# Designing a minibinder against a peptidylprolyl isomerase

The target is a eukaryotic peptidylprolyl isomerase.

Target sequence: MGVQREILRMGNGKDHPKPGDPVELNYTGYLYDESNPDHHKGKEFDSSKRQGPLKATIGTGDVIRGWDEGVPQMTLGEKAILTMSGDYAYGEKGFPGLIPPNASLVFEVELLKIRNQCI

Starting binder: MYTREFRSDRGHVVLEYELTGEPDPDDPNAIELEGTLYVAPADAEDPTGPEAIAFEVREPSLIEARMDVKARLEELGALGDDPRDFQRLFE

The predicted pose of the binder on its target:
């Protein structure tokens, strides 16, 4: 399956992160739940709520593959759902107690900043 | 306690970790990753022993833990040429 993107709120439609770009993101991560009509959001396992926006470099393997491939599709200011298969996330081992083996994941992601540019 | 590792000709890397914290109805992500990253020579008898350099990893998210670990391995030259080595620590 890889990673699939669904836009919840459009960004500026023109500025995309490039490989090596620092970005700032808000996100909430959920286990995939096929039965949930709300974008298949299952149990929440992680979010930026406590620590505030995540500062990360995209396209360099610093984050999971589903983000490295999905976030560059987004534009500045966009909020989107990124749905990804387990091999684009935490893989065969997962993280016991939090993410099952081969779990597909759903992330709600908001792209707040690319390099020094924000909305 | 969980342990993940890889060994290459650049070093033997071990991540010991646990998920800590307690469920909190006001914060569904109160659980954190807490662990230690050990970086030892490839031929060390004990990769978590005295020849290892140890770094605390305490992050509120798996994504931040991954980024921190990768940066430390890059600084030490212990990341290796095979991307699957690093992936074994988190995937």
């Amino acid at each position: 399956m890889g990673v699939q993107r669904e836009i919840l709120r459009m960004g500026n439609g023109k500025d995309h992160p490039k490989p090596g770009d620092p970005v700032e993101l808000n996100y909430t991560g959920y286990l995939y739940d096929e039965s949930n009509p709300d974008h298949h959001k299952g149990k929440e396992f992680d979010s930026s709520k406590r620590q505030g926006p995540l500062k990360a470099t995209i396209g360099t393997g610093d984050v999971i593959r589903g983000w490295d491939e999905g976030v560059p599709q987004m534009t500045l200011g966009e909020k989107a759902i990124l749905t990804m298969s387990g091999d684009y996330a935490y893989g065969e081992k997962g993280f016991p107690g939090l993410i099952p083996p081969n779990a597909s994941l759903v992330f709600e992601v908001e792209l707040l900043k690319i390099r020094n540019q924000c909305i | 306690m969980y342990t993940r590792e890889f060994r290459s000709d650049r070093g033997h890397v071990v991540l010991e970790y646990e998920l800590t914290g307690e469920p909190d109805p006001d914060d569904p992500n109160a659980i954190e990753l807490e662990g230690t990253l050990y970086v030892a020579p490839a031929d060390a008898e004990d990769p978590t022993g005295p020849e290892a350099i140890a770094f605390e990893v305490r992050e509120p998210s798996l994504i931040e833990a991954r980024m921190d670990v990768k940066a430390r391995l890059e600084e030490l030259g212990a990341l290796g040429d095979d991307p699957r080595d690093f992936q074994r620590l988190f995937e």

Every structure and binding outcome here is a computed prediction, not a measurement.

## The loop before strand 3, and helix 1

E32D renders the binder neither more nor less potent in predicted binding. Binder Glu32 forms a salt bridge with target Arg50 and rests against it. The shorter Asp keeps only the salt bridge, which suggests that the extra packing is dispensable. The starting design remains the reference, the best design so far.

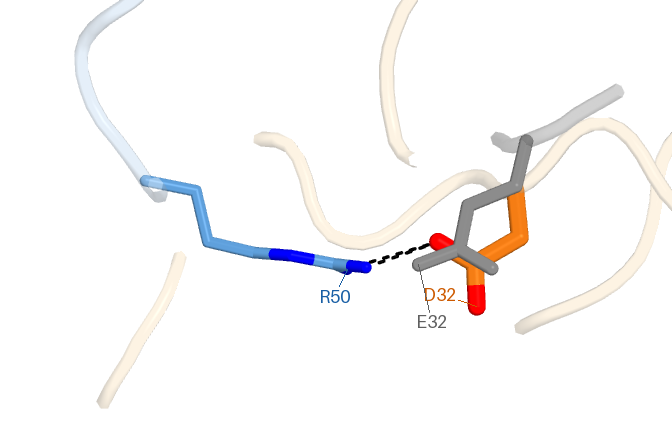
E32D beside target Arg50, with the old side chain gray, the new one orange and the target blue. Only one of the repeated predictions is pictured each time, with dashes for its possible hydrogen bonds; only those that persist from model to model count as bonds in the text.

Provided E32D/I63M is present, the binder's hold on the target is predicted to tighten. In helix 1, Ile63 touches target Tyr27 and Trp67. Met63 reaches target Leu54, Val63, Ile64 and Trp67, and its backbone hydrogen-bonds to target Asp46. Since E32D alone changes little, the gain probably involves the flexible Met settling into this hydrophobic pocket. Both substitutions enter the reference.

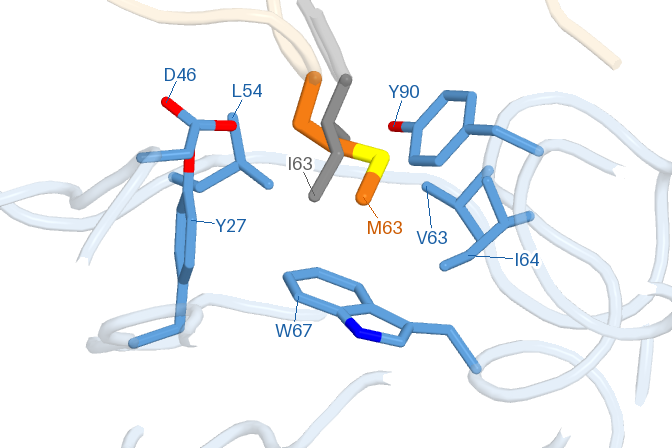
I63M among target Tyr27, Leu54, Val63, Ile64 and Trp67.

Given L62R, binding is expected to be greatly diminished. Leu62, in helix 1, lies against target Tyr90 and Phe95, whereas the Arg variant cannot be placed reliably on the target. A long, charged side chain is probably costly to bury among aromatic rings. Leu62 stays.

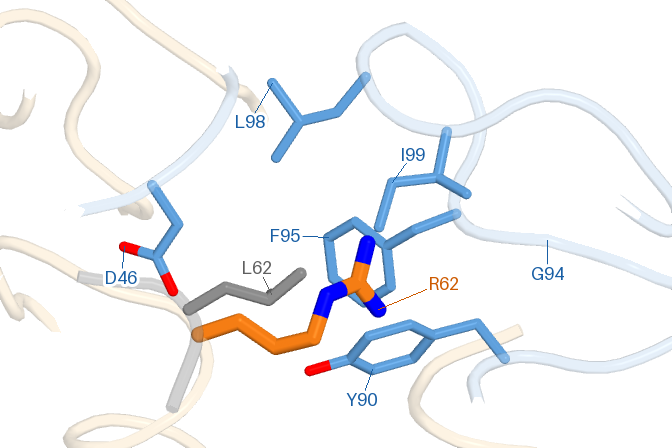
L62R laid onto the earlier pose, near target Tyr90, Phe95, Leu98 and Ile99.

For M67Q, predicted binding to the target is much higher. Met67, further along helix 1, contacts target Leu54, Ala56, Asp62 and Val63. Gln gives up the hydrophobic contacts but hydrogen-bonds to the target's Asp62 and Lys55 backbone, so this edge of the pocket appears to suit a polar partner. The variant becomes the reference.

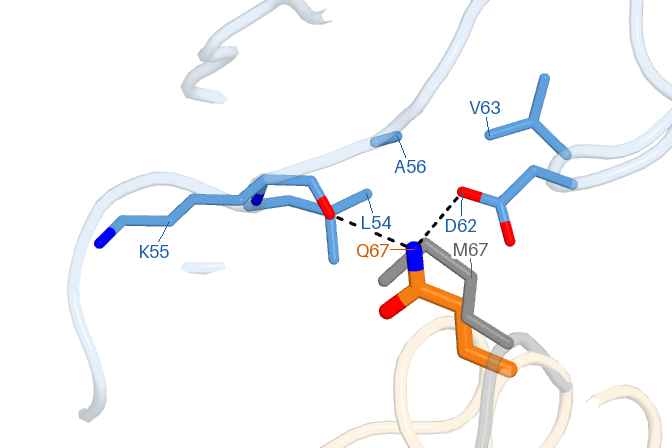
M67Q with target Leu54, Lys55, Ala56, Asp62 and Val63.

## Strand 2

When Y17F/L19P is applied, contact with the target is predicted to weaken. Binder Phe17 still touches target Phe95 but lacks the hydroxyl with which Tyr bonds to the backbone of target Pro96. Pro19 loses the contacts of Leu with target Gly97 and Leu98, and proline generally fits strands poorly. Either substitution could be responsible, and neither is kept.

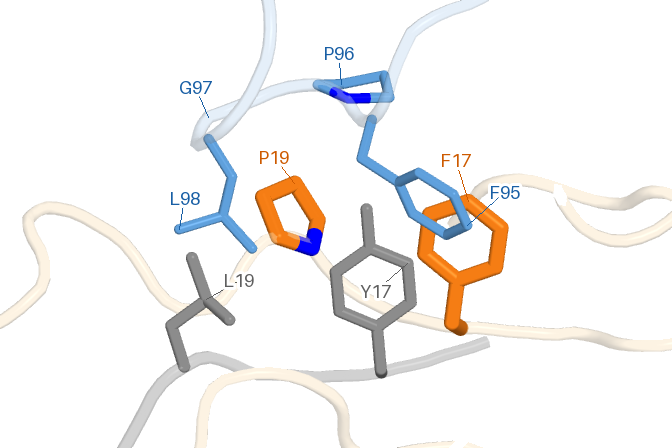
Y17F/L19P beside target Phe95, Pro96, Gly97 and Leu98.

Y17H renders the binder far less potent in predicted binding. Like Phe, His stays against target Phe95 and loses the bond to target Pro96. Its smaller, more polar ring may be a poorer partner, but the contacts do not explain why it fares worse than the double substitution. Tyr17 stays.

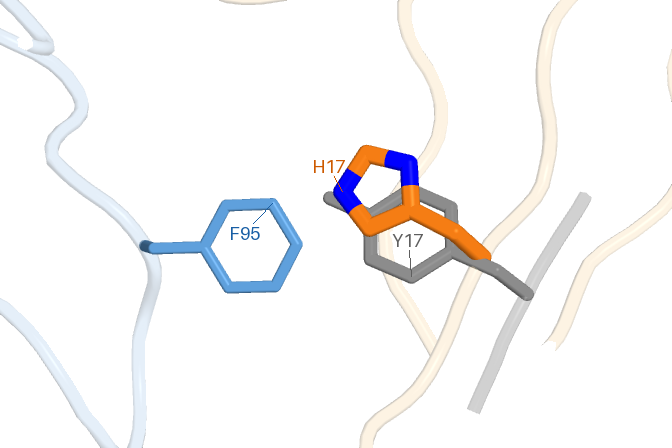
Y17H beside target Phe95, with the old binder laid onto the new pose.

## The C-terminus and the loop after strand 2

Provided E91R is present, the binder's modelled hold on the target tightens. The terminal Glu91 only grazes a patch that includes target Asp87 and Glu92. Arg hydrogen-bonds to the backbone of that Asp87 and leans on target Tyr90. Its reach and positive charge plausibly suit these acidic neighbours. E91R joins the reference.

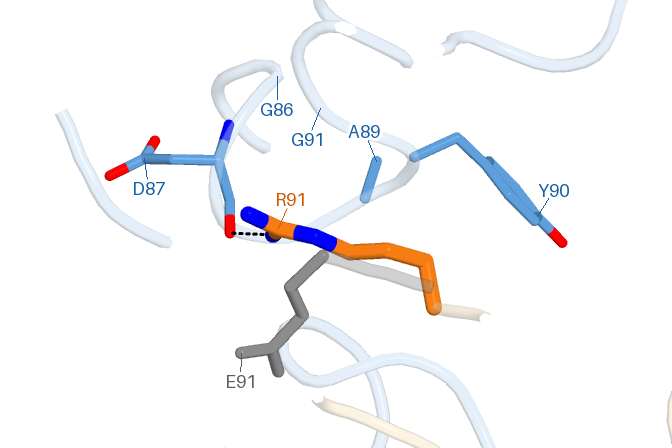
E91R near target Asp87, Ala89 and Tyr90, with the old binder laid onto the new pose.

Given D27S, expected binding is diminished. Binder Asp27 sits near the like-charged target Glu44 but forms a salt bridge with target Lys49. Ser makes no lasting contact, and losing the bridge seems to outweigh any relief from repulsion. Asp27 stays.

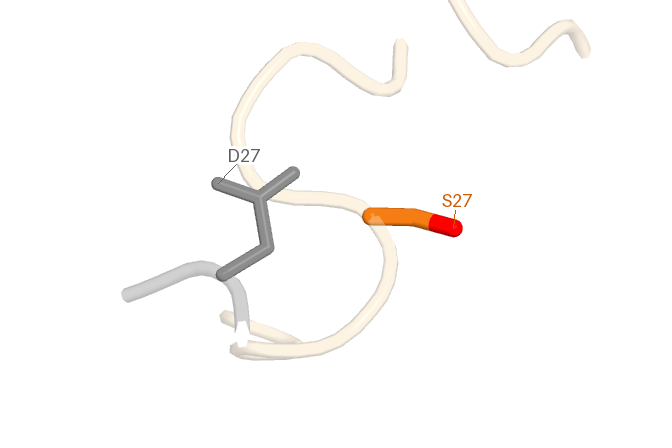
D27S, with the old binder laid onto the new pose and no target residue close enough to draw.

## Helix 2

For Q87H, predicted binding to the target is lower. Binder Gln87 touches target Gly61 and Arg65 and hydrogen-bonds to the target's Asp68 and Val63 backbone. His preserves all of this, so local contacts do not explain the decline. Losses elsewhere, including the bond from binder Ser61 to target Gln51, may contribute. The variant is dropped.

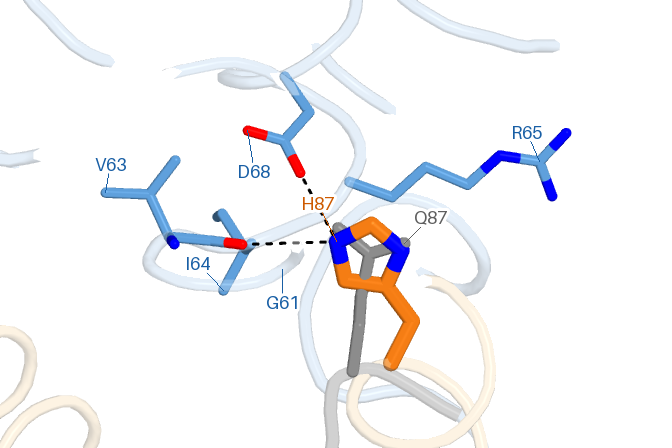
Q87H with target Gly61, Val63, Arg65 and Asp68.

When Q87L is applied, modelled binding weakens sharply. Leu can form neither of the amide's hydrogen bonds and finds no stable contact, and the binder shifts on the target. Gln87, which stays, may therefore help to set the binder's orientation.

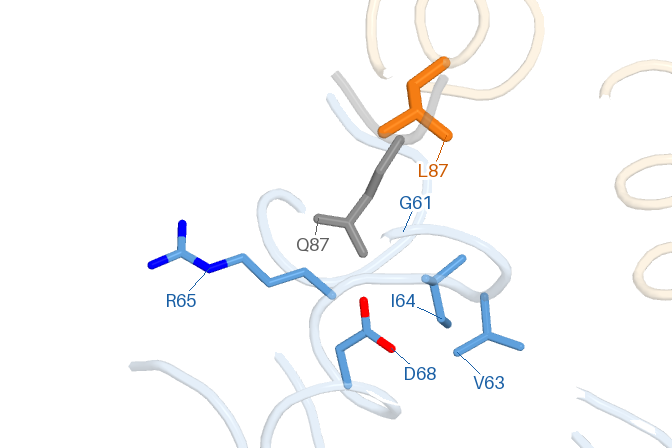
Q87L with target Gly61, Val63, Arg65 and Asp68.

## Strands 1 and 3, and the helices

T3I leaves the binder about as potent as before in predicted binding. Both Thr and Ile at this strand 1 position merely brush target Pro96, so the added hydrophobic surface probably has little to rest on. The reference keeps Thr3.

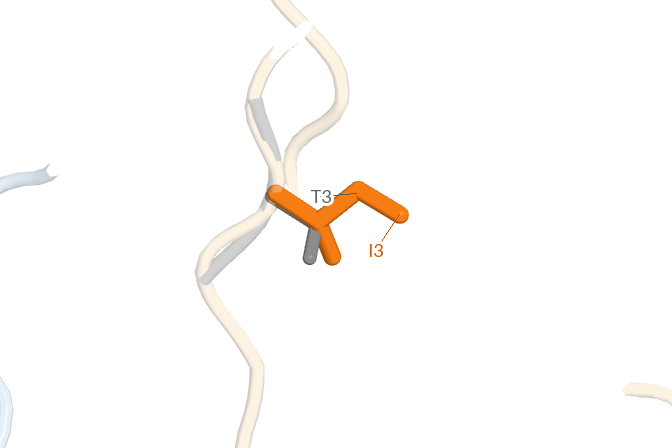
T3I, with no target residue close enough to draw.

With R66A present, the binder's hold is predicted to loosen greatly. Arg66, in helix 1, hydrogen-bonds to the backbone of target Asp62 and lies against target Val63. Ala does neither, presumably because it lacks both the length and the polar tip. Arg66 stays.

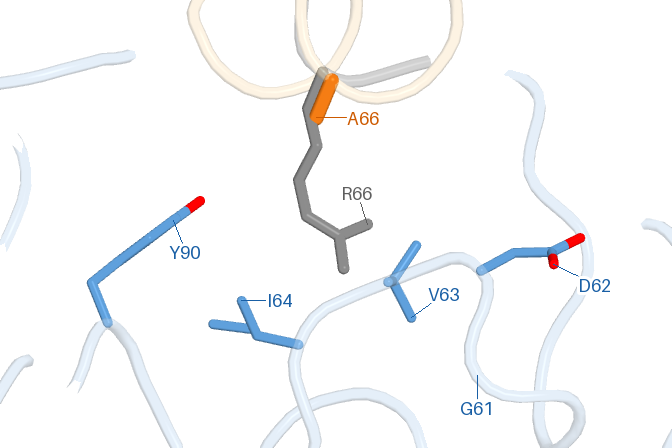
R66A near target Gly61, Asp62, Val63 and Tyr90.

Given L33G, expected binding is severely diminished. Leu33, in strand 3, contacts target Phe95, and with Gly no dependable bound arrangement emerges. Removing the side chain may both uncover that ring and destabilize the binder's sheet. Leu33 stays.

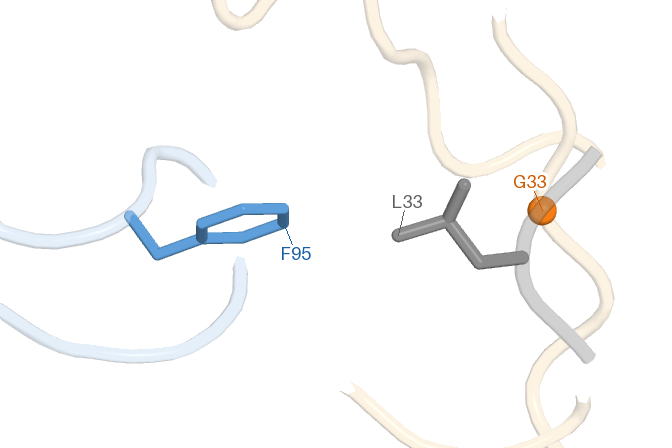
L33G beside target Phe95.

For M63V, predicted binding is about steady. Val keeps the contacts with target Tyr27 and Leu54 and the backbone bond to target Asp46, but no longer reaches target Ile64, Trp67 or Phe107. Those further contacts thus seem optional, and reach alone cannot explain the earlier gain with Met over Ile. The bond to Asp46, shared by Met and Val but absent with Ile, may matter more. The reference keeps Met63.

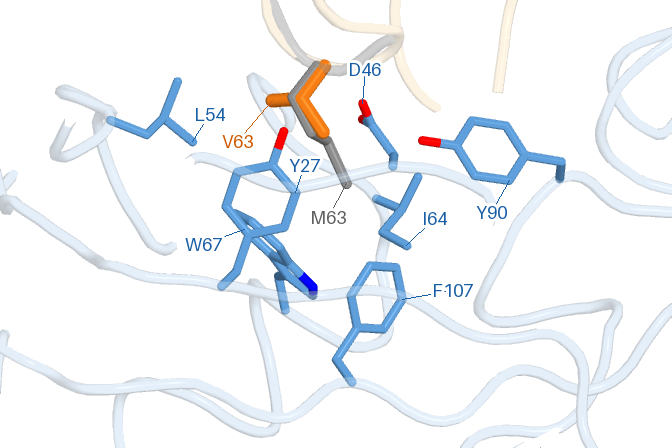
M63V among target Tyr27, Asp46, Leu54, Trp67 and Phe107.

When L89P is applied, binding is expected to weaken. Leu89, in helix 2, only skims target Lys93, and Pro has no persistent contact. However, nearby binder Gln87 loses its bond to the backbone of target Val63, which suggests that proline distorts the helix and disturbs a neighbour. Leu89 stays.

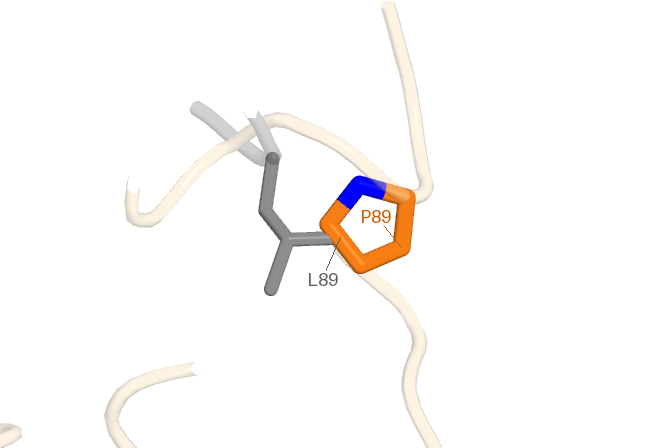
L89P, with the old binder laid onto the new pose and no target residue close enough to draw.

R4K renders the binder more potent in predicted binding. In strand 1, Lys keeps both the hydrogen bond that Arg makes to the backbone of target Gly94 and its contact with target Phe95, while losing target Pro96. The contacts offer no clear reason for the gain. R4K enters the reference.

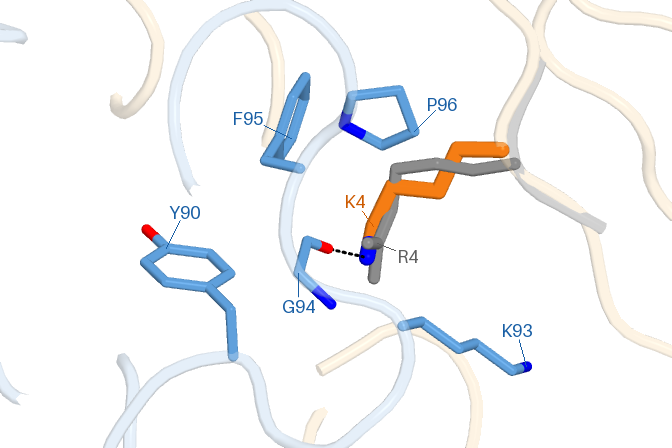
R4K near target Lys93, Gly94, Phe95 and Pro96.

## The loop facing target Glu44

With N29F present, the binder's modelled hold loosens greatly. Binder Asn29 hydrogen-bonds to target Glu44. Phe loses that bond and spreads across target Glu44, Phe45, Asp46 and Ser47. It touches more residues, but probably pays for covering acidic groups without offering them a polar partner. Asn29 stays.

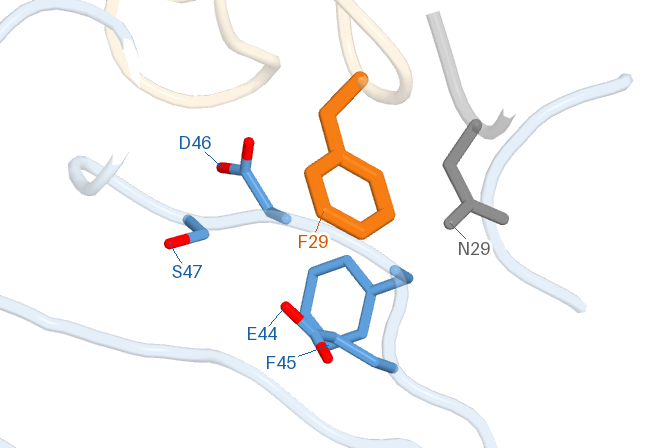
N29F against target Glu44, Phe45, Asp46 and Ser47, with the old binder laid onto the new pose.

## The whole interface

The best design carries R4K/E32D/I63M/M67Q/E91R. Its interface is modelled with confidence, and it is predicted to bind far better than the starting design.

Final binder: MYTKEFRSDRGHVVLEYELTGEPDPDDPNAIDLEGTLYVAPADAEDPTGPEAIAFEVREPSLMEARQDVKARLEELGALGDDPRDFQRLFR

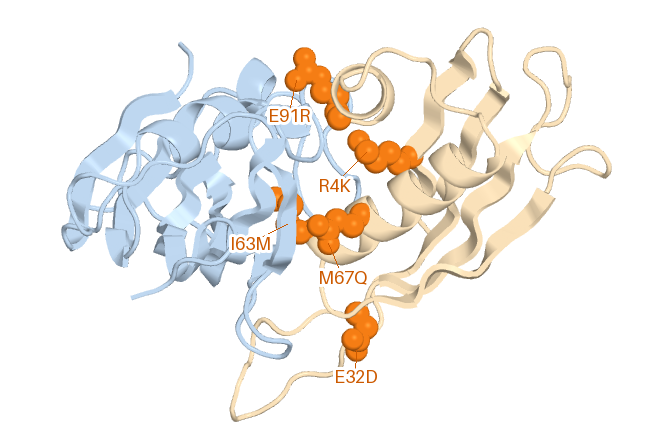
The final complex, with the target pale blue, the binder pale orange and side chains that differ from the start as orange spheres.

The predictions favor hydrophobic cover around target Phe95, supplied by binder Leu33, Leu62 and Tyr17, whose hydroxyl also bonds to the target backbone. In the pocket by target Tyr27 and Leu54, Met and Val serve about equally at binder position 63.

Around this core, they favor binder side chains that hydrogen-bond to the target backbone: Lys4, Arg66, Gln67, Gln87 and Arg91. The binder's loop does best staying polar, with Asp27 facing target Lys49, Asn29 facing target Glu44, and either acid at position 32 facing target Arg50.

They disfavor a charge at binder position 62, the tested hydrophobic replacements at 29 and 87, His at 17 or 87, and cutting back the side chains at 27, 33 or 66. Proline also fares poorly in helix 2, and possibly in strand 2.